Substitutions in a minibinder against a fungal protein-tyrosine phosphatase

The surface covered by the binder was a largely nonpolar patch on a protein-tyrosine phosphatase from Fungi incertae sedis, formed by an extended segment near the amino terminus and neighbouring aromatic side chains. The 93-residue minibinder laid its fourth strand and the following loop along that segment, backbone to backbone, and rested its second helix on the aromatic surface. All structures and outcomes were computed, and none was confirmed by experiment.

Target sequence: MSRSPQVLLLTPPEQFGIVEPGIYRSDMLQPSHFPFIKQFNFKTMVMLSPEMPNRVTSNYLEENDTRLVHLGMATWKPTQPSTWRPVSEELIKEGLELILSVETHPVLIMCTSGIHETGTLVGCLRKLEGWNFSSIVTEYRAYAGTKARYVNEQFIELFDLDLVTLPLNIPSWLIDQQNMLVSIGNMLD

Starting binder: MAEKLKAKYEAIKAEFEAEPGRELELEFLSEETVEATITVNGKKYKIEFTPDGIKLPAELREGDPNDPAAIKALVDLFVIILRYQDEIDRELN

Co-folded model of the target and the binder:
């Protein structure tokens, strides 16, 4: 209260971005980000890496009625070496099926840095949307910069879209994209 | 970068002003800093979009900085600007 500065500061998290209407991305949230993040009224946050929220973050989520879906805790051994962790087909399948359900929106996707797990999930989403691979890699590298990893790009290239079961209530923009692809196919036939 | 956003200024302004009670003027101070003068429900706020975040100095505003409508307008403008910056970067291939 008495510690208010002369300047109001709203700080976005690192790697913050809009993926599609209703779907957002960032690195792992810190308390300094909460005033900015609160404005989006996120219904769901998806954590793709193993870190668990601390008490401050857990209180924030509860106070704002935000559901945390922690996909990074799929193992019996949640503590792993400090090296980067490989993205799995199960993680990406579950992540896509979750974020493509309108019931989760507005949804924020995050991982430790907002680059690797998040960037791979978004890249696989772009593949599902029909983007060419060069455009997908360009977007991934725009967020990753010098931290880009060829193993993630290869994962996206090889990801099998047939693994994904579209949820019942998909976003209207995805319906429009699918209808456009069908219309183009019919005209070319 | 700032030069490319200038090319999109009218689009950014039009999108921001689509919500009633909003007006926008941008000034590009450097490649990393944009000054916005926004009007939200008749109150003016001069703000800076900087690498450290969105700054709203007390001496440069007519309204309450904690007014939910003012905060939402600031965040909406940042998101609009971010989207157009991303669009320009993607067009460069």
């Amino acid at each position: 209260m008495s510690r208010s500065p002369q300047v109001l500061l709203l700080t976005p998290p690192e790697q913050f971005g809009i993926v599609e209407p209703g779907i957002y991305r960032s690195d792992m949230l810190q308390p300094s980000h909460f005033p900015f993040i609160k404005q989006f009224n996120f219904k769901t946050m998806v954590m793709l890496s193993p870190e668990m929220p601390n008490r401050v973050t857990s209180n924030y989520l509860e106070e704002n009625d935000t559901r945390l879906v922690h996909l990074g805790m799929a193992t019996w051994k949640p503590t792993q070496p400090s090296t980067w962790r490989p993205v799995s087909e199960e993680l990406i399948k579950e992540g896509l099926e979750l974020i493509l359900s309108v019931e989760t929106h507005p949804v924020l996707i995050m991982c430790t840095s907002g680059i690797h797990e998040t960037g791979t999930l978004v890249g696989c989403l772009r593949k599902l949307e029909g983007w060419n691979f060069s455009s997908i890699v360009t977007e991934y590298r725009a967020y990753a910069g010098t931290k880009a990893r060829y193993v993630n790009e290869q994962f996206i290239e090889l990801f099998d879209l047939d693994l994904v079961t579209l949820p019942l209530n998909i976003p209207s923009w995805l319906i429009d994209q699918q209808n456009m692809l069908v219309s183009i196919g019919n005209m070319l036939d | 970068m700032a030069e490319k956003l200038k090319a999109k200024y009218e689009a950014i302004k039009a999108e921001f002003e689509a919500e009633p009670g909003r007006e926008l003027e941008l000034e590009f101070l450097s490649e990393e800093t944009v000054e916005a003068t926004i009007t939200v429900n008749g109150k003016k706020y001069k703000i800076e979009f900087t690498p450290d975040g969105i700054k709203l100095p007390a001496e440069l505003r007519e309204g309450d900085p904690n007014d939910p409508a003012a905060i939402k307008a600031l965040v909406d403008l940042f998101v609009i600007i971010l989207r157009y910056q991303d669009e320009i970067d993607r067009e460069l291939n």

Each mutant was made from and compared with the current lead, initially the starting binder. Phe78→Leu changed a residue of the binder's second helix that lay against target Pro12, Phe16 and Phe36. The binder ended up with far worse predicted binding, and it could not be placed reliably on the target. Leucine was probably too small to cover the surface reached by the aromatic ring.

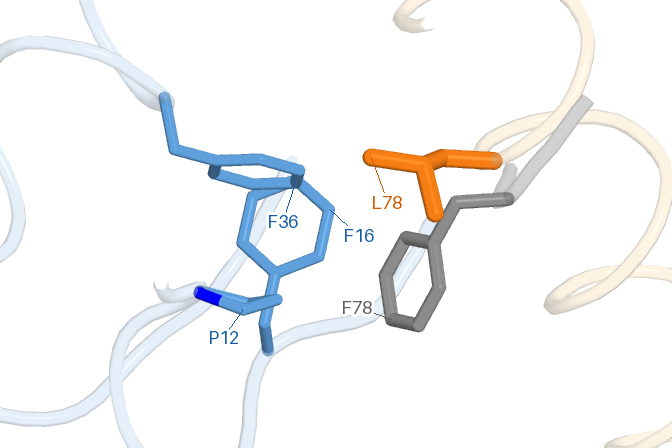
Phe78→Leu is overlaid on the earlier pose, with the old side chain gray, the new one orange, and target Pro12, Phe16 and Phe36 blue. Dashes in these pictures mark polar contacts in a single prediction; only those that persist from model to model count as bonds in the text.

Ile71→Val shortened a side chain on the same helix that touched target Gln39. The modelled interface was far less stable. No dependable pose emerged, so lost reach toward the target was only a possible explanation.

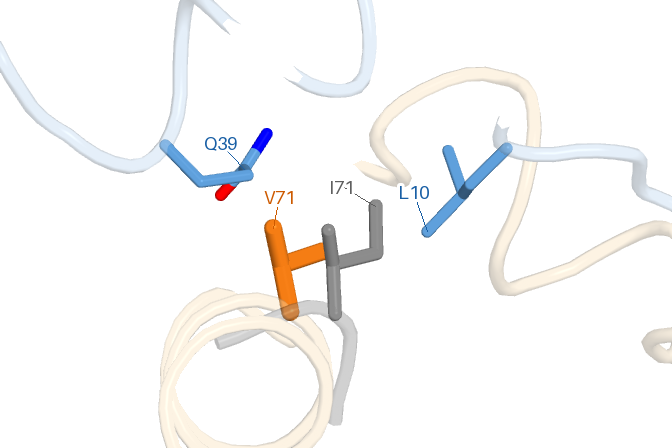
Ile71→Val is overlaid on the earlier pose beside target Leu10 and Gln39.

Pro65→Gly replaced a binder loop residue that rested on target Leu8. Versus the current lead, this mutant was predicted to bind worse, and its placement was uncertain. Glycine removed the nonpolar ring and may also have loosened the loop.

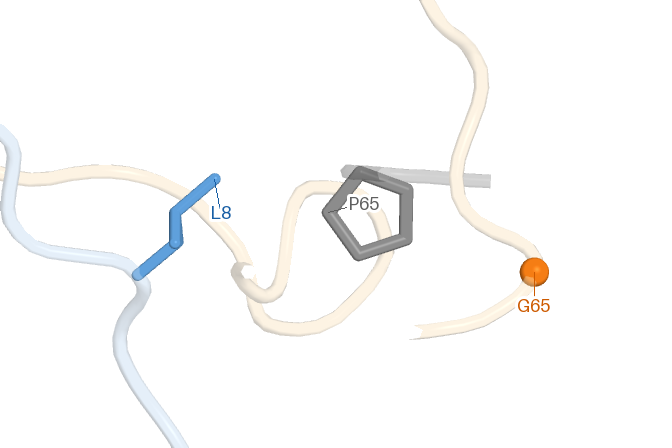
Pro65→Gly is overlaid on the earlier pose beside target Leu8.

Ile71→Gln put an amide in place of the binder isoleucine that touched target Gln39. Predicted affinity improved, and the mutant became the current lead. Gln71 lay against target Leu8, while target Ile18 exchanged its contact with binder Val79 for one with Leu82. Taken with the valine result, this suggested that position 71 benefited from reach and could accommodate a polar tip.

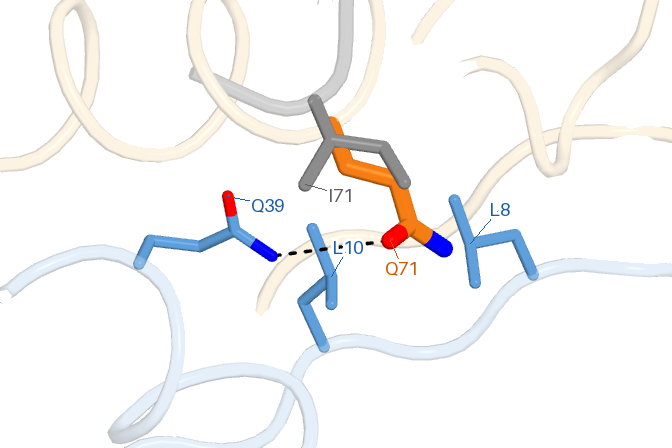
Ile71→Gln is shown with target Leu8, Leu10 and Gln39.

Leu82→Met altered a binder helix residue seated on target Phe16 and Ile18. Computed binding fell sharply against the current lead. The pose shifted: methionine met target Pro12, Phe16 and Phe36, while binder Phe78 lost target Pro12 and binder Val75 lost target Phe36. The longer, unbranched chain may have competed for surface already used by its neighbours, and new contacts elsewhere apparently did not compensate.

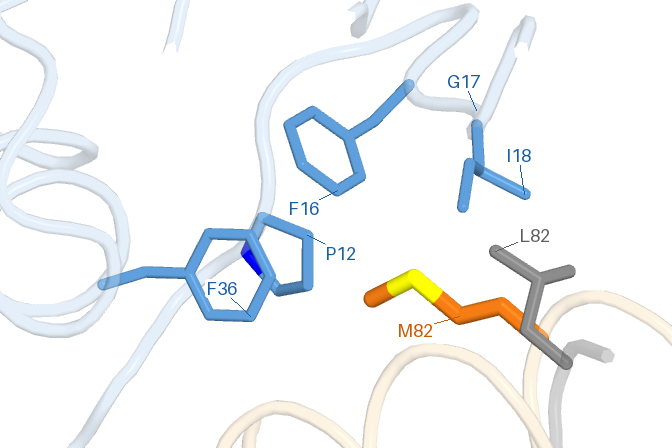
Leu82→Met is shown with target Pro12, Phe16, Gly17, Ile18 and Phe36.

Asp86→Gln changed a binder helix residue with no persistent target contact. The substitution seemed to help predicted binding and was carried forward. Gln86 lay against target Ile18 and hydrogen-bonded to its backbone, and gains elsewhere included a salt bridge between binder Arg90 and target Glu139. Glutamine is longer than aspartate and can donate a hydrogen bond, which probably suited this exposed piece of strand.

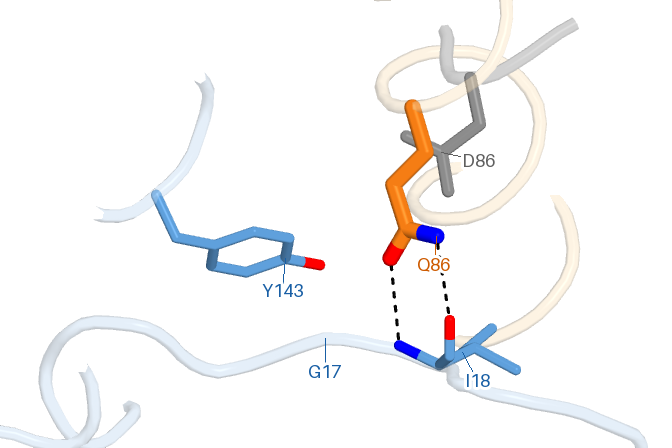
Asp86→Gln is shown with target Gly17, Ile18 and Tyr143.

Gln86→Ile exchanged that glutamine, with its hold on target Ile18, for a branched hydrocarbon. The binder was predicted to end up binding far worse. The pose moved, Ile86 touched target Tyr143 instead, and binder Leu82 also left target Ile18. A nonpolar contact appeared to be a poor replacement for the hydrogen bond.

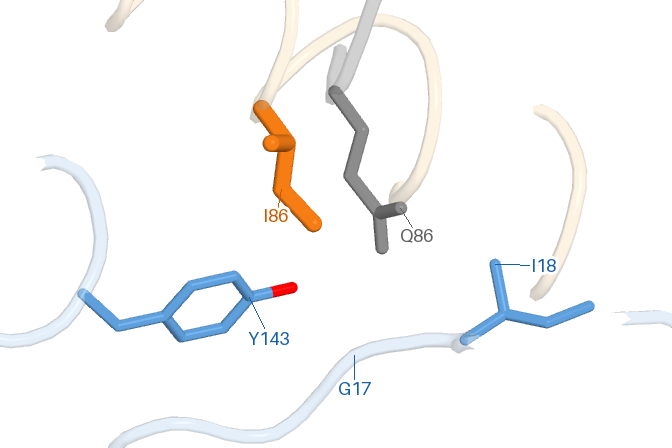
Gln86→Ile is shown with target Gly17, Ile18 and Tyr143.

Val75→Phe enlarged a binder helix residue in contact with target Gln39 and Phe40. The resulting interface was predicted to be less stable. Phe75 kept both partners, but binder Phe78 traded target Phe36 for Gln39, suggesting that the added bulk disturbed the ring one helical turn away.

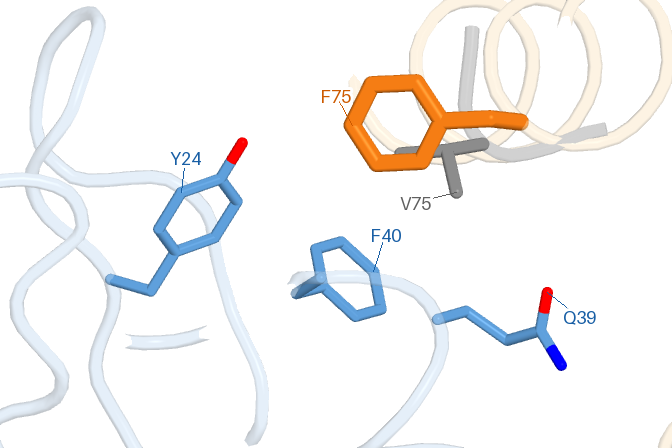
Val75→Phe is shown with target Tyr24, Gln39 and Phe40.

Arg83→Trp replaced a binder helix residue that only grazed target Ile18. The mutant was expected to bind about as well as the current lead and was not retained. Tryptophan made fuller contact with Ile18, but this position was perhaps too peripheral for that to matter.

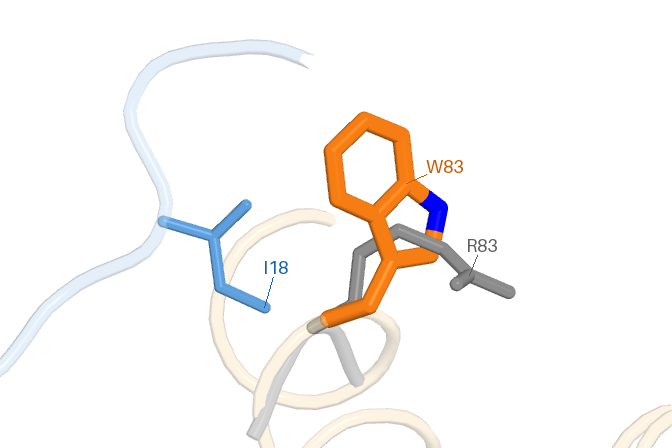
Arg83→Trp is shown with target Ile18.

Leu82→Ile moved the branch point of a binder side chain lying on target Phe16, Gly17 and Ile18. Computed affinity held about level, and the current lead kept leucine. Ile82 still reached Phe16 and Ile18, although binder Gln86 lost its packing against the latter. A branched residue of equal size seemed to fill the space adequately.

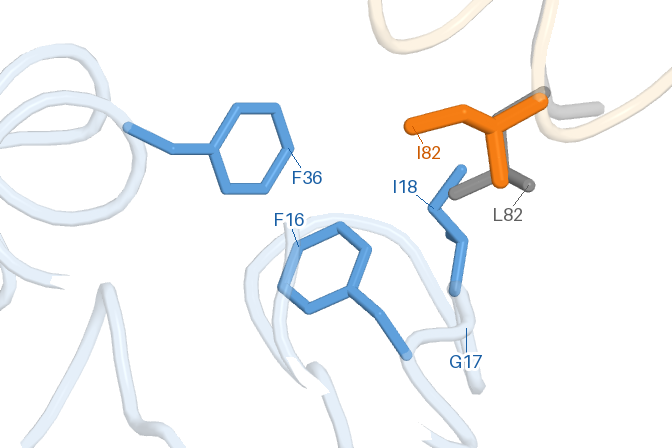
Leu82→Ile is shown with target Phe16, Gly17, Ile18 and Phe36.

Glu62→Ser removed a charge from a binder loop position that had no consistent target partner. Predicted binding dropped far below that of the current lead. Ser62 touched target Lys38 and Gln39, while binder Gln86 lost its packing on target Ile18 and binder Arg90 parted from both target Glu139 and the like-charged Arg126. These distant changes may have contributed, but the local contacts did not explain the drop.

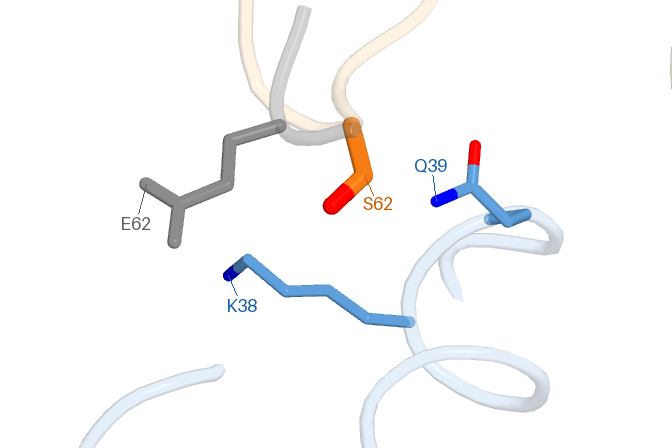
Glu62→Ser is shown with target Lys38 and Gln39.

Leu60→Asn made a nearby binder loop residue polar, again at a position without lasting target contact. The change appeared to help binding in the prediction, and it joined Gln71 and Gln86 in the current lead. Asn60 did not engage the target either, so contacts offered no explanation. An effect on loop shape was possible, since asparagine is common in turns.

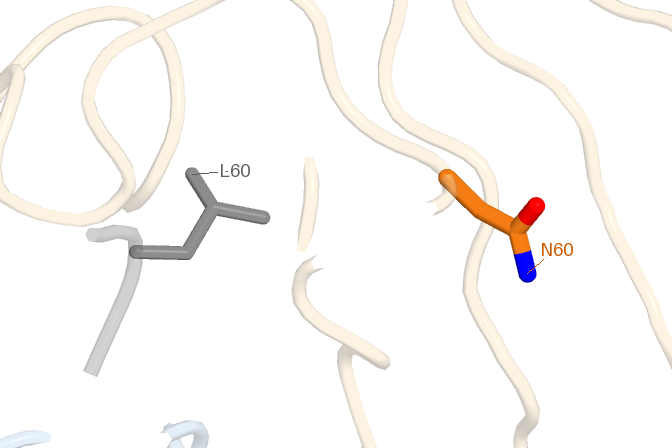
Leu60→Asn is shown with the old binder overlaid on the new pose and no target residue near enough to draw.

Gln86→Val put a short, branched side chain where the binder hydrogen-bonded to the backbone of target Ile18. This left the binder with far worse predicted binding. Val86 made no sustained target contact. Like aspartate and isoleucine, it lacked glutamine's length and amide, supporting the inference that reaching the target backbone mattered here.

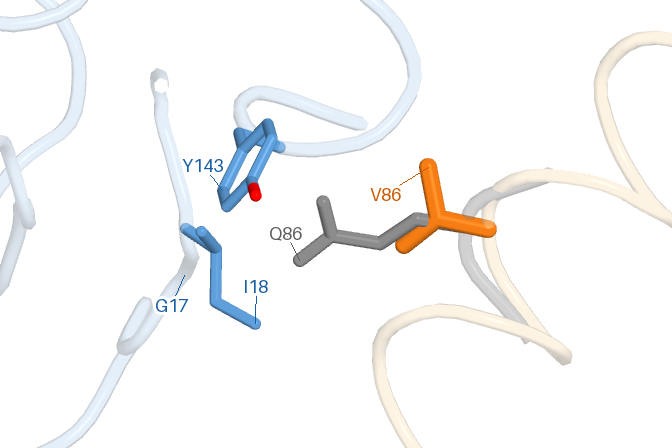
Gln86→Val is shown with target Gly17, Ile18 and Tyr143.

Arg61→Glu reversed the charge of a binder loop residue that brushed target Gln6. The modelled interface was about as stable as before, and the substitution was not kept. Glu61 had no regular target partner, which probably made the sign of its charge unimportant.

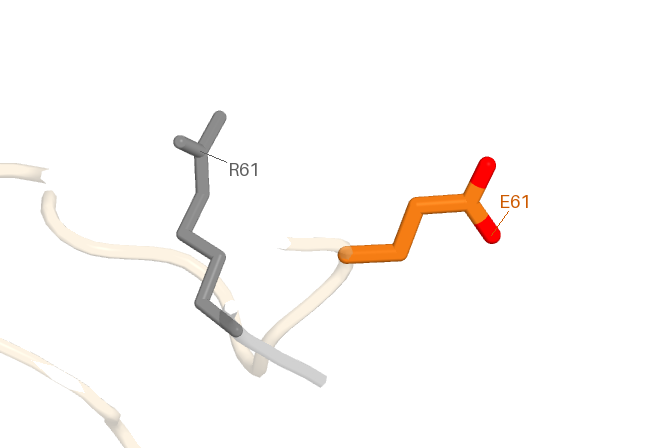
Arg61→Glu is shown with the old binder overlaid on the new pose and no target residue within drawing range.

Pro57→Lys changed a residue just past the binder's fourth strand, in marginal contact with target Gln6. The mutant was predicted to bind about equally well, leaving the current lead unchanged. Lys57 lay against target Val7, and gains elsewhere included a backbone hydrogen bond between binder Asp52 and target Thr11. Binder Ile54 and Val79, however, lost their packing on target Leu10 and Ile18, respectively, so gains and losses may have cancelled.

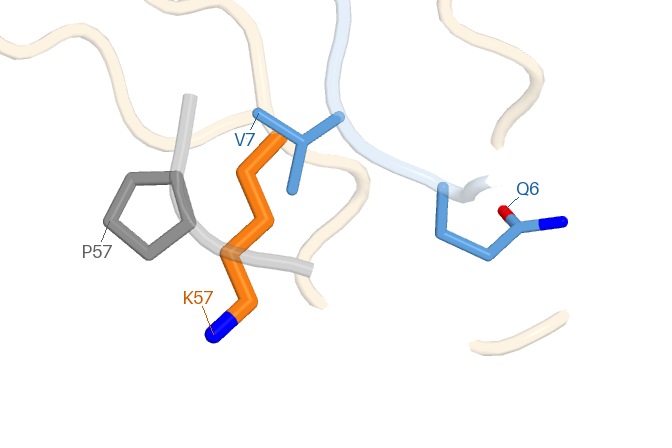
Pro57→Lys is shown near target Gln6 and Val7, with the old binder overlaid on the new pose.

Leu82→Val shortened the binder side chain spanning target Phe16 and Ile18. Predicted affinity diminished relative to the current lead. Val82 touched only Ile18, and binder Gln86 lost its packing on that residue. Since isoleucine had been tolerated, the likely cause was insufficient length rather than branching near the backbone.

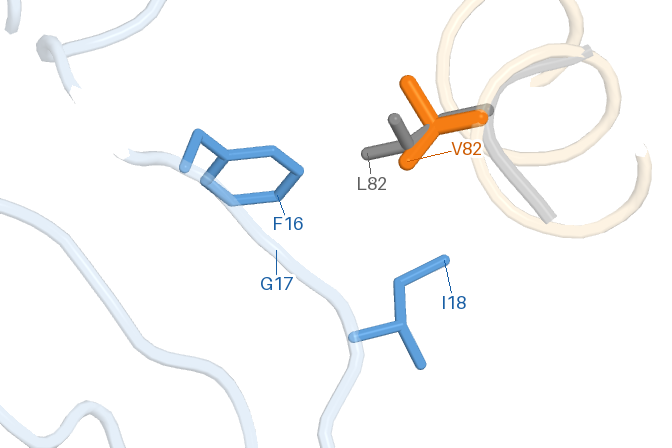
Leu82→Val is shown with target Phe16, Gly17 and Ile18.

The best design overall carried Leu60→Asn/Ile71→Gln/Asp86→Gln. It was predicted to bind far better than the starting binder, and its interface was modelled with confidence.

Final binder: MAEKLKAKYEAIKAEFEAEPGRELELEFLSEETVEATITVNGKKYKIEFTPDGIKLPAENREGDPNDPAAQKALVDLFVIILRYQQEIDRELN

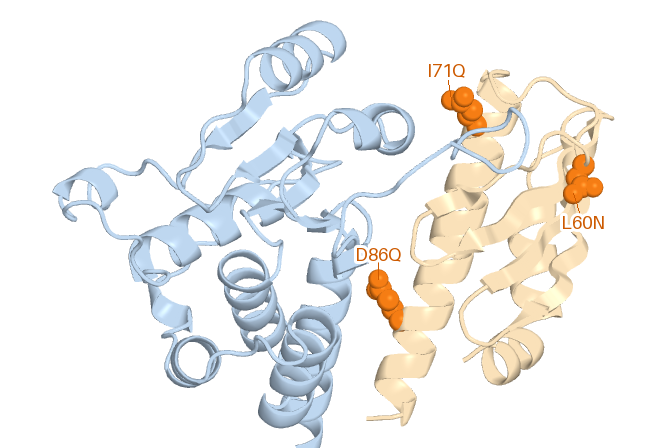
The final complex is shown with the target pale blue, the binder pale orange, and the side chains from Leu60→Asn/Ile71→Gln/Asp86→Gln as orange spheres.

For this target, the predictions favored a paired strand beside a helix with closely fitted nonpolar side chains. In the final model, binder Ile54 made backbone hydrogen bonds with target Leu9 and Leu10, while binder Val75, Phe78, Val79 and Leu82 covered target Pro12, Phe16, Ile18, Phe36 and Phe40. The preferred residues were an aromatic ring over leucine at 78, compact valine over phenylalanine at 75, and leucine or isoleucine at 82, where valine seemed too short and methionine too long or flexible.

On either side of this nonpolar core, the predictions favored glutamine. In the final model, binder Gln71 hydrogen-bonded to target Gln39 and binder Gln86 to the backbone of target Ile18, with binder Arg90 beyond them meeting target Trp131 and Glu139. Shorter side chains fared worse at both glutamine positions. In the binder loop, the predictions favored Asn60 and argued against serine in place of Glu62 or glycine in place of Pro65, whereas the substitutions tried at 57 and 61, and at 83 on the helix, made little difference.